Designing an antibody Fv against a bacterial VOC family protein

The target is a bacterial protein of the vicinal oxygen chelate (VOC) family, or possibly one domain of it. The site spans a helix, neighbouring strands and their connecting loops, and it mixes hydrophobic and acidic side chains.

Target sequence: MAHLVTSIAHIGIRVHDLTRAEAFYALLGFEHVMGPVGPEPVAIISHPAGIEINLVLNAPAADTPNVLMDVPVKKPGITHFALRVTDLEAVQALLEGAGVTVTEGPINFPNGGRAFFVRDPDGNVVELNWAPKAAS

Starting Fv: VH: EVQLVQSGAEVKKPGASVKVSCKASGYTFTVRFMHWVRQAPGQGLEWIGYINPASGLATYRRKFQGRVTMTADTSTSTVYMELSSLRSEDTAVYYCARLYSGPDLQSYWGQGTLVTVSS VL: DVQVTQSPSSLSASVGDRVTITCRSSQSLLYPFVGSVLSWYLHKPGKAPQLLIYEVSNRVSGVPDRFSGSGSGTDFTLTISSLQPEDFATYYCQQRRYFPTTFGQGTKVEIK

Predicted complex (target, then binder):
């Protein structure tokens, strides 16, 4: 059966500074491939696993709080995105060694999965997610 | 002024390993990936892989997976590429390169390192 | 892997000639509403490759006006409007849309 929706094409996130954002996502294996281009403008970073992020470069200056996650009133919106990892402890050590603070977790889920959360330099929330293989 | 300076030419026998260095200067070493590209005699450019010097994590073209290792030394601003189990078809000039990115619309290449594999 | 194929493999030309080199990709290199991810390089023996054109048509700072790029999606062209003595070299296209990045096989431009 052919599906009309087949995958996530990309995730768009708003950032203030391209160099700073690229340096953060490079720790997770993303490389600049295109831009800035267009009226926002947009730059594109890509991961070898086929993950694409559109960095929308029209955020106001640094120190702007995350309008969804850093305010007392909970509004509807996308709170975070999650990246599947092969070794959660290794990714945590990598990020902490580069000065990135774990903001929540590690969390252990009942199914054996584990995750922790960080912020990119613009306050966007990124989850690092590990899942056990299903027993056969 | 960005400069990438590579180690000198190497002559190796089949089955040996070679380790080529690439010393970077003129920019903050950890903010850009370092690529490796080779050119065999009479052939075009062939991409090998890259390393993020900030994390030490490298990704390789499938053809080289298992034979290539890239490392970075942030204290000396130097990237290394080691190719093992050498064959005669590995004879090539090997380049390190910093490809263009959004803030810096230039590419910078090392001078190249000739690796000759002969029995 | 995405293949990029150049045509011709070589050509002979005189100073002052207009030269056209094509690059064809096995898959579209277009990010819709953004652009195509294709670069052109010049490579001379004994020298490092030099980026001429990025994102199809943008000249790198210091690259002469005689170099221009065009195309979209799968078909791209590098044009040298009036060939100069320093332009005799091998030219490569490179795609960065898809991992792994790949180069064309090269086009050697020789003096006639």
């Amino acid at each position: 059966m052919a599906h009309l929706v087949t995958s996530i094409a990309h995730i768009g996130i708003r950032v203030h500074d391209l160099t700073r954002a690229e340096a953060f996502y490079a720790l997770l294996g993303f490389e600049h491939v295109m831009g800035p281009v267009g009226p926002e403008p947009v730059a594109i970073i890509s991961h070898p696993a086929g993950i694409e992020i559109n960095l929308v470069l029209n955020a106001p200056a640094a120190d702007t709080p995350n309008v969804l996650m850093d305010v007392p009133v909970k509004k509807p919106g996308i709170t975070h995105f999650a990246l599947r990892v092969t070794d959660l402890e290794a990714v945590q050590a990598l990020l902490e060694g580069a000065g990135v603070t774990v903001t929540e977790g590690p969390i252990n889920f009942p199914n054996g999965g584990r995750a922790f959360f960080v912020r990119d330099p613009d306050g966007n929330v990124v989850e690092l997610n590990w899942a056990p293989k299903a027993a056969s | 002024e960005v400069q990438l300076v590579q180690s000198g030419a190497e002559v190796k026998k089949p089955g040996a390993s070679v380790k080529v260095s690439c010393k970077a200067s003129g920019y903050t070493f950890t903010v850009r990936f370092m690529h490796w590209v080779r050119q065999a005699p009479g052939q075009g450019l062939e991409w090998i892989g890259y390393i993020n010097p900030a994390s030490g994590l490298a990704t390789y073209r499938r053809k080289f997976q298992g034979r290539v290792t890239m490392t970075a030394d942030t204290s000396t601003s130097t990237v290394y590429m080691e190719l093992s189990s050498l064959r005669s078809e590995d004879t090539a000039v090997y380049y390190c390169a910093r490809l263009y990115s959004g803030p810096d619309l230039q590419s910078y290449w090392g001078q190249g390192t000739l690796v000759t594999v002969s029995s | 892997d995405v293949q990029v194929t150049q045509s011709p493999s070589s050509l002979s030309a005189s100073v002052g000639d207009r030269v056209t080199i094509t690059c064809r990709s096995s898959q579209s290199l277009l990010y819709p509403f953004v652009g195509s991810v294709l670069s052109w390089y010049l490579h001379k023996p004994g020298k490092a490759p030099q980026l001429l054109i990025y994102e199809v048509s943008n000249r790198v700072s210091g690259v002469p006006d005689r170099f221009s790029g065009s195309g979209s999606g799968t078909d791209f062209t590098l044009t040298i409007s009036s060939l100069q003595p320093e332009d005799f070299a091998t030219y490569y296209c490179q795609q960065r849309r898809y991992f792994p990045t790949t180069f064309g096989q090269g086009t050697k431009v020789e003096i006639k």

All structures and binding outcomes described here come from computation rather than measurement. Binder residues are marked HC (heavy chain) or LC (light chain), and unmarked residues belong to the target. Numbering is sequential along each chain.

1. The first trial makes two replacements in the starting design, HC H35L and LC R96Y. HC H35 hydrogen-bonds to target E31, while LC R96 forms a salt bridge with that glutamate and a hydrogen bond to the H32 backbone. Predicted affinity is much lower, so the starting design remains the current lead. No reliable binding geometry emerges, plausibly because the E31 carboxylate loses two partners at once.

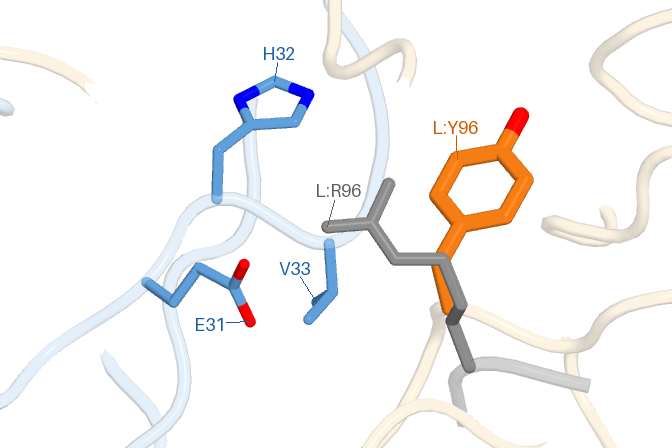
LC R96Y is overlaid on the earlier pose, with the old side chain gray, the new one orange, and target E31, H32 and V33 blue. Only one of the repeated predictions is pictured each time, with dashes for its possible hydrogen bonds; only those that persist from model to model count as bonds in the text.

2. This trial combines HC F33P, LC Y31D and LC V34L. HC F33 rests against target A26 and E31, LC Y31 against V33, M34, I44 and E52, and LC V34 against M34, V37 and I44. The predicted effect is strongly negative, and the variant cannot be placed with confidence. Removing two aromatic rings probably costs considerable packing, though the three contributions cannot be separated.

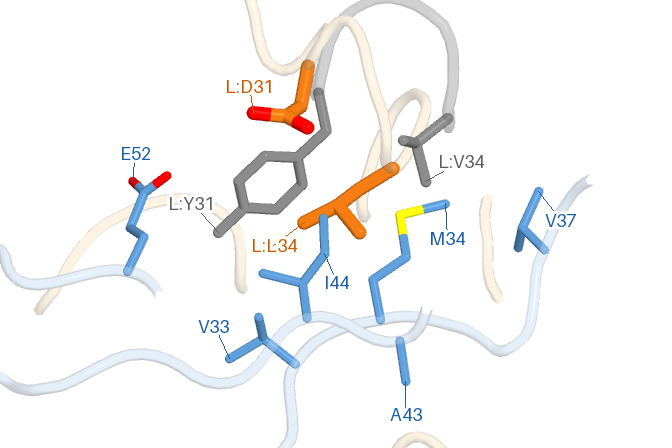
LC V34L and LC Y31D are overlaid on the earlier pose near target V33, M34, V37, I44 and E52.

3. Next come HC N52S and LC V34F. HC N52 hydrogen-bonds to the backbone of target A26, and LC V34 touches M34, V37 and I44. The pair is predicted to boost binding, and the variant becomes the current lead. Serine keeps the backbone bond, while phenylalanine keeps the valine's contacts and adds V42. Elsewhere, HC S55 now meets L27, and HC Y100 hydrogen-bonds to the V33 backbone. The larger ring may cover the hydrophobic patch more fully, but neither replacement is tested alone.

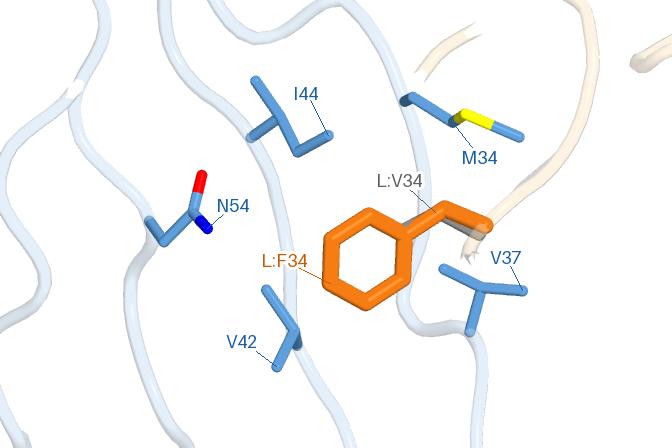
LC V34F is shown with target M34, V37, V42, I44 and N54.

4. LC Y31F removes the hydroxyl from a CDR-L1 tyrosine that lies against target V33, M34, I44 and E52. Predicted affinity is essentially unchanged, and the current lead stays. Phenylalanine retains the hydrophobic contacts and gives up E52, which suggests that the ring matters more than its hydroxyl.

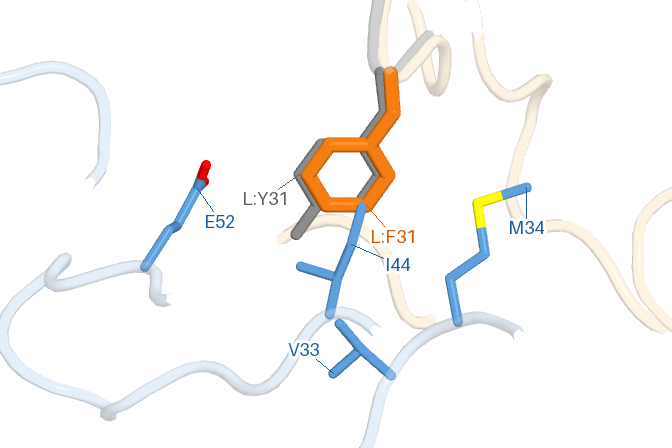
LC Y31F is shown with target V33, M34, I44 and E52.

5. HC S55F is paired with LC R97K. The CDR-H2 serine touches target L27 and L94, and the CDR-L3 arginine forms a salt bridge with E52. The variant is expected to be a weaker binder and is set aside. Phenylalanine keeps only L94, while lysine loses the salt bridge and merely grazes V33. Also gone are a salt bridge from HC R32 to E22 and the bond from HC Y100 to V33. Lysine may lack the reach of arginine, or the new ring may shift the fit.

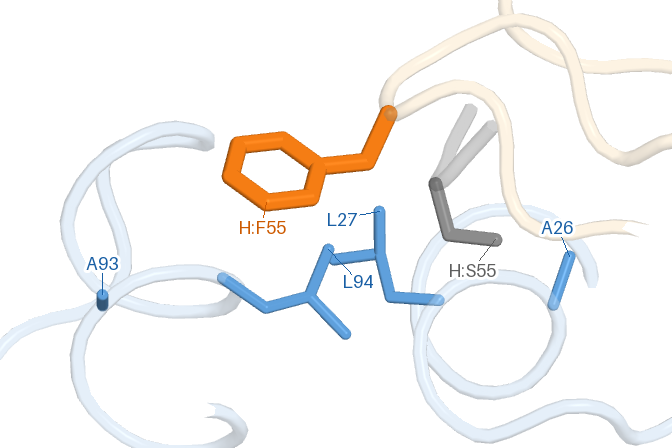
HC S55F is shown with target A26, L27, A93 and L94.

6. The replacements here are HC F33Y and HC G102S. In the current lead, HC F33 covers target A26, G29, F30 and E31, and the backbone of HC G102 hydrogen-bonds to H32. Together they are predicted to diminish binding, so neither is kept. Tyrosine preserves the packing and adds hydrogen bonds to the G29 and F30 backbone, but serine loses the H32 bond and only brushes the surface. CDR-H3 may need glycine to approach closely, a loss that new bonds elsewhere need not repay.

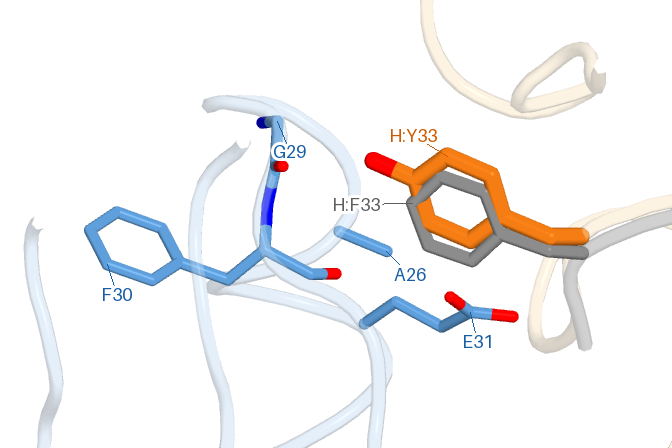
HC F33Y is shown with target A26, G29, F30 and E31.

7. This trial introduces HC S55D, LC F34N and LC R97F. HC S55 contacts target L27 and L94, LC F34 covers M34, V37, V42 and I44, and LC R97 pairs with E52. Predicted affinity is far lower, with no dependable model of the complex, and the current lead stands. Each change could contribute: a charge arrives beside leucines, an amide replaces a ring on a hydrophobic patch, and E52 loses its positive partner.

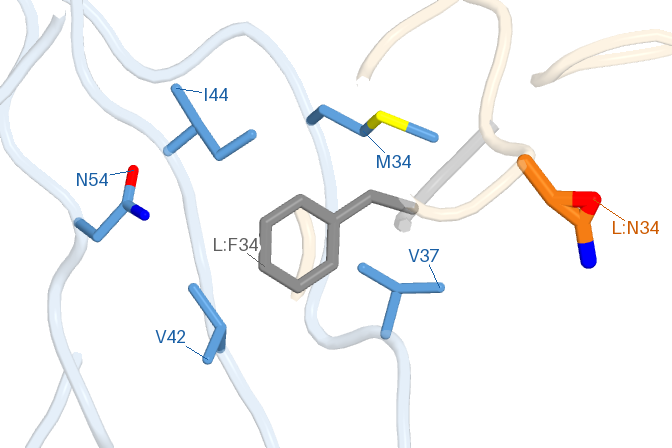
LC F34N is overlaid on the earlier pose near target M34, V37, V42, I44 and N54.

8. HC H35K and HC S101I alter the histidine that hydrogen-bonds to target E31 and a CDR-H3 serine that sits against H32. The predicted effect is large and negative, and both are dropped. The binding mode becomes uncertain. Although lysine complements E31 in charge, it may not reproduce the histidine's geometry, and isoleucine may crowd H32.

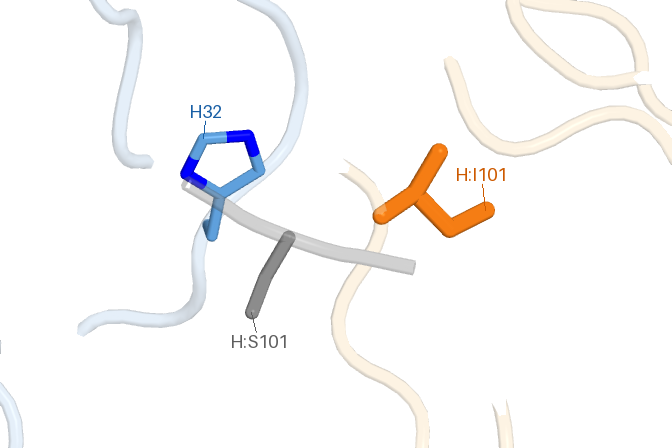
HC S101I is shown with target H32.

9. LC R96D changes only the CDR-L3 arginine that pairs with target E31 and bonds to the H32 backbone. It is predicted to diminish binding sharply and is discarded. No trustworthy pose is found. A short acidic side chain probably forfeits both interactions and repels E31, and this single replacement shows how heavily the prediction depends on the position.

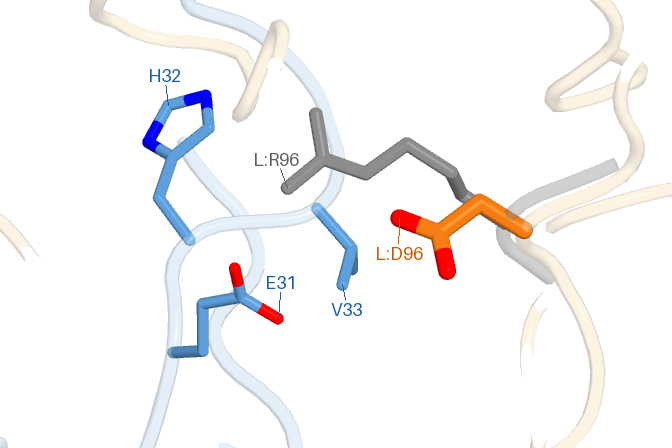
LC R96D is overlaid on the earlier pose near target E31, H32 and V33.

10. LC Y31E comes with LC R96H. The tyrosine lies on target V33, M34, I44 and E52, and the arginine holds E31 and the H32 backbone. A much weaker binder is expected, leaving the current lead in place. Its contacts cannot be assigned reliably. Histidine, shorter and mostly neutral, is probably a poor substitute for arginine, while glutamate brings negative charge to a hydrophobic patch beside E52.

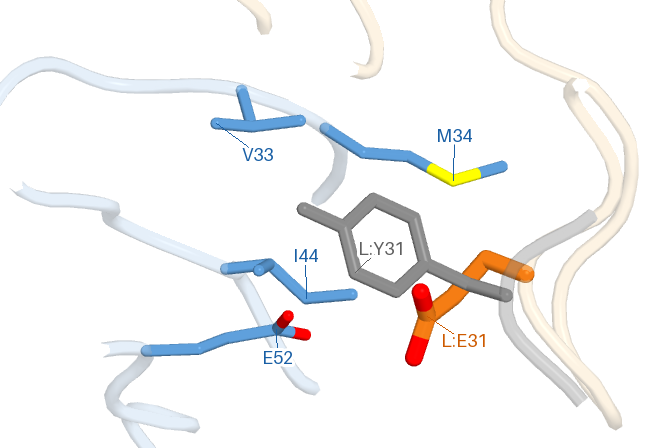
LC Y31E is shown with target V33, M34, I44 and E52.

11. HC A54G removes the methyl group from a CDR-H2 alanine that touches target L27. Predicted affinity is higher, making this variant the current lead. Glycine itself hardly contacts L27, but HC S55 gains a hydrogen bond to the L27 backbone, and HC L57 settles against L28 and L94. A smaller, more flexible residue seems to let its neighbours fit more closely.

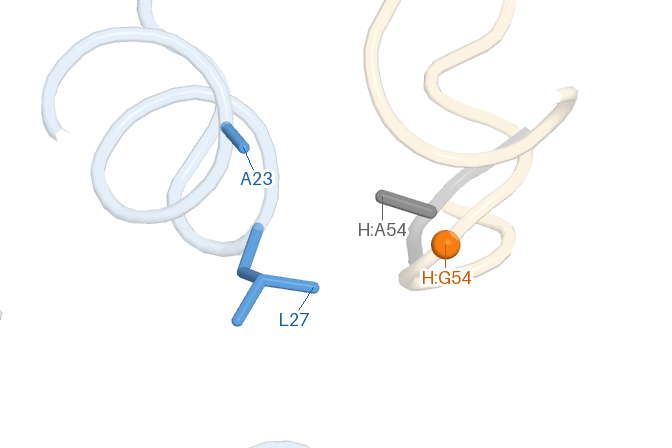
HC A54G is shown with target A23 and L27.

12. HC H35R puts arginine in place of the histidine that hydrogen-bonds to target E31. The predicted effect is strongly negative, so histidine stays. Arginine does form a salt bridge with E31, and LC V37 gains contact with V33, as does LC F99 with S46 and H47. However, HC F33 loses A26, HC Y50 loses E31, and HC S55 loses its bond to L27. The longer side chain probably displaces the heavy chain, costing more than the salt bridge returns.

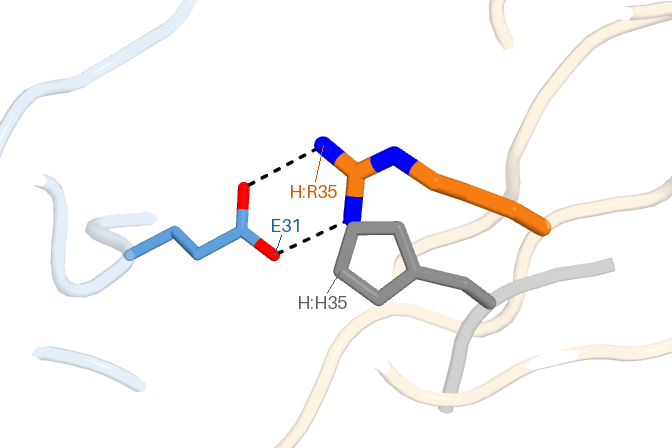
HC H35R is shown with target E31.

13. This trial joins HC F33P, HC S55D and LC L38I. HC F33 lies over target A26, G29, F30 and E31, HC S55 touches L27 and L94 and bonds to the L27 backbone, and LC L38 has no consistent target contact. Predicted affinity is much lower, and none is retained. No well-defined complex results. As in trials 2 and 7, losing the ring or placing aspartate beside leucines could be responsible, but neither is isolated.

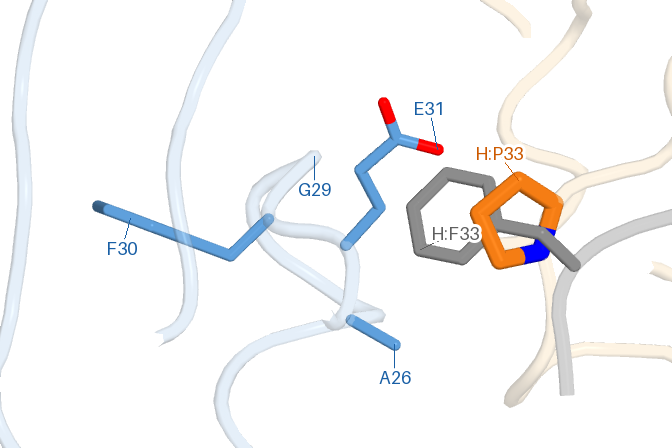
HC F33P is shown with target A26, G29, F30 and E31.

14. HC R32T is tried with LC Y31D. In the current lead, HC R32 only skims target T19, while LC Y31 contacts V33, M34, I44 and E52 and hydrogen-bonds to the last. The variant is expected to be a far weaker binder and is not adopted. Its pose is unresolved. Every variant with an acid at LC position 31 fares badly, consistent with lost packing and repulsion from E52, although each carries other replacements too.

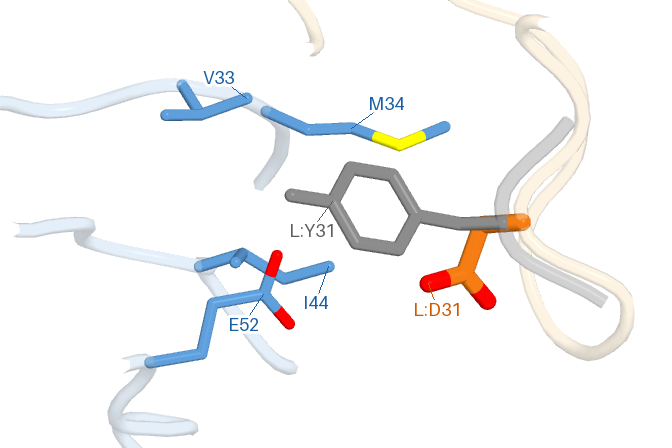
LC Y31D is shown with target V33, M34, I44 and E52.

15. HC T59F, LC Y31F and LC F33N are made together. HC T59 touches target P48, LC Y31 rests on V33, M34 and I44 and bonds to E52, and LC F33 makes no lasting target contact. The predicted effect is positive, and the variant becomes the current lead. HC F59 reaches G29 and H47 as well as P48, LC F31 keeps the hydrophobic contacts without E52, and LC N33 still has no stable partner. Since LC Y31F made little difference in trial 4, broader packing by HC F59 is a plausible explanation, though an unproven one.

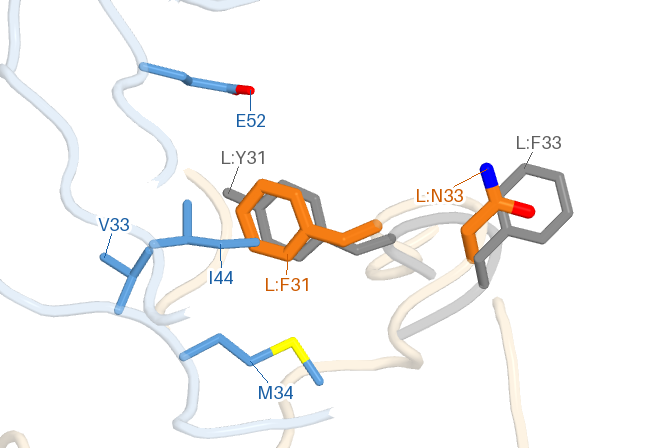
LC Y31F and LC F33N are shown with target V33, M34, I44 and E52.

The design from trial 15 is the best overall, with far higher predicted affinity than the start and a confidently modelled interface. It carries HC N52S, HC A54G, HC T59F, LC Y31F, LC F33N and LC V34F.

Final Fv: VH: EVQLVQSGAEVKKPGASVKVSCKASGYTFTVRFMHWVRQAPGQGLEWIGYISPGSGLAFYRRKFQGRVTMTADTSTSTVYMELSSLRSEDTAVYYCARLYSGPDLQSYWGQGTLVTVSS VL: DVQVTQSPSSLSASVGDRVTITCRSSQSLLFPNFGSVLSWYLHKPGKAPQLLIYEVSNRVSGVPDRFSGSGSGTDFTLTISSLQPEDFATYYCQQRRYFPTTFGQGTKVEIK

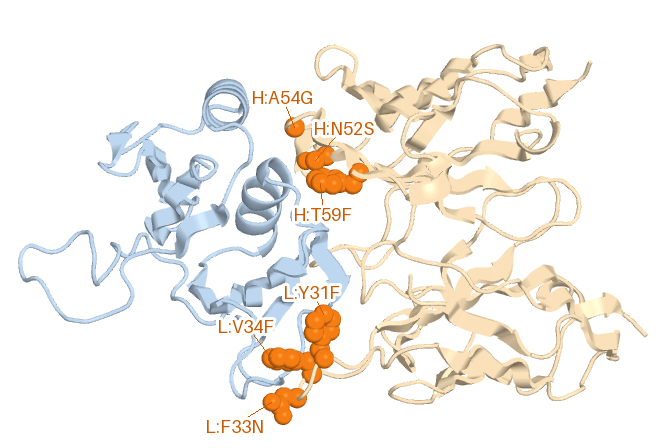
The final complex shows the target in pale blue and the binder in pale orange, with side chains that differ from the start as orange spheres.

For this target, the predictions favor well-fitted partners for its glutamates: HC H35 and LC R96 at E31, and probably LC R97 at E52. They also favor aromatic rings at LC positions 31 and 34, over the patch formed by V33, M34, V37, V42 and I44, and at HC positions 33 and 59, near A26 and P48 respectively. Small residues appear to suit the places where loops approach closely, as with HC S52, HC G54 and HC S55 beside the helix and HC G102 beside H32.

The clearest things to avoid are an acid at LC position 96 and arginine at HC position 35. Combined replacements also argue against acids at LC position 31 or HC position 55, a polar side chain at LC position 34, and proline at HC position 33. Complementary charge seems to help predicted binding only when the side chain also fits the space.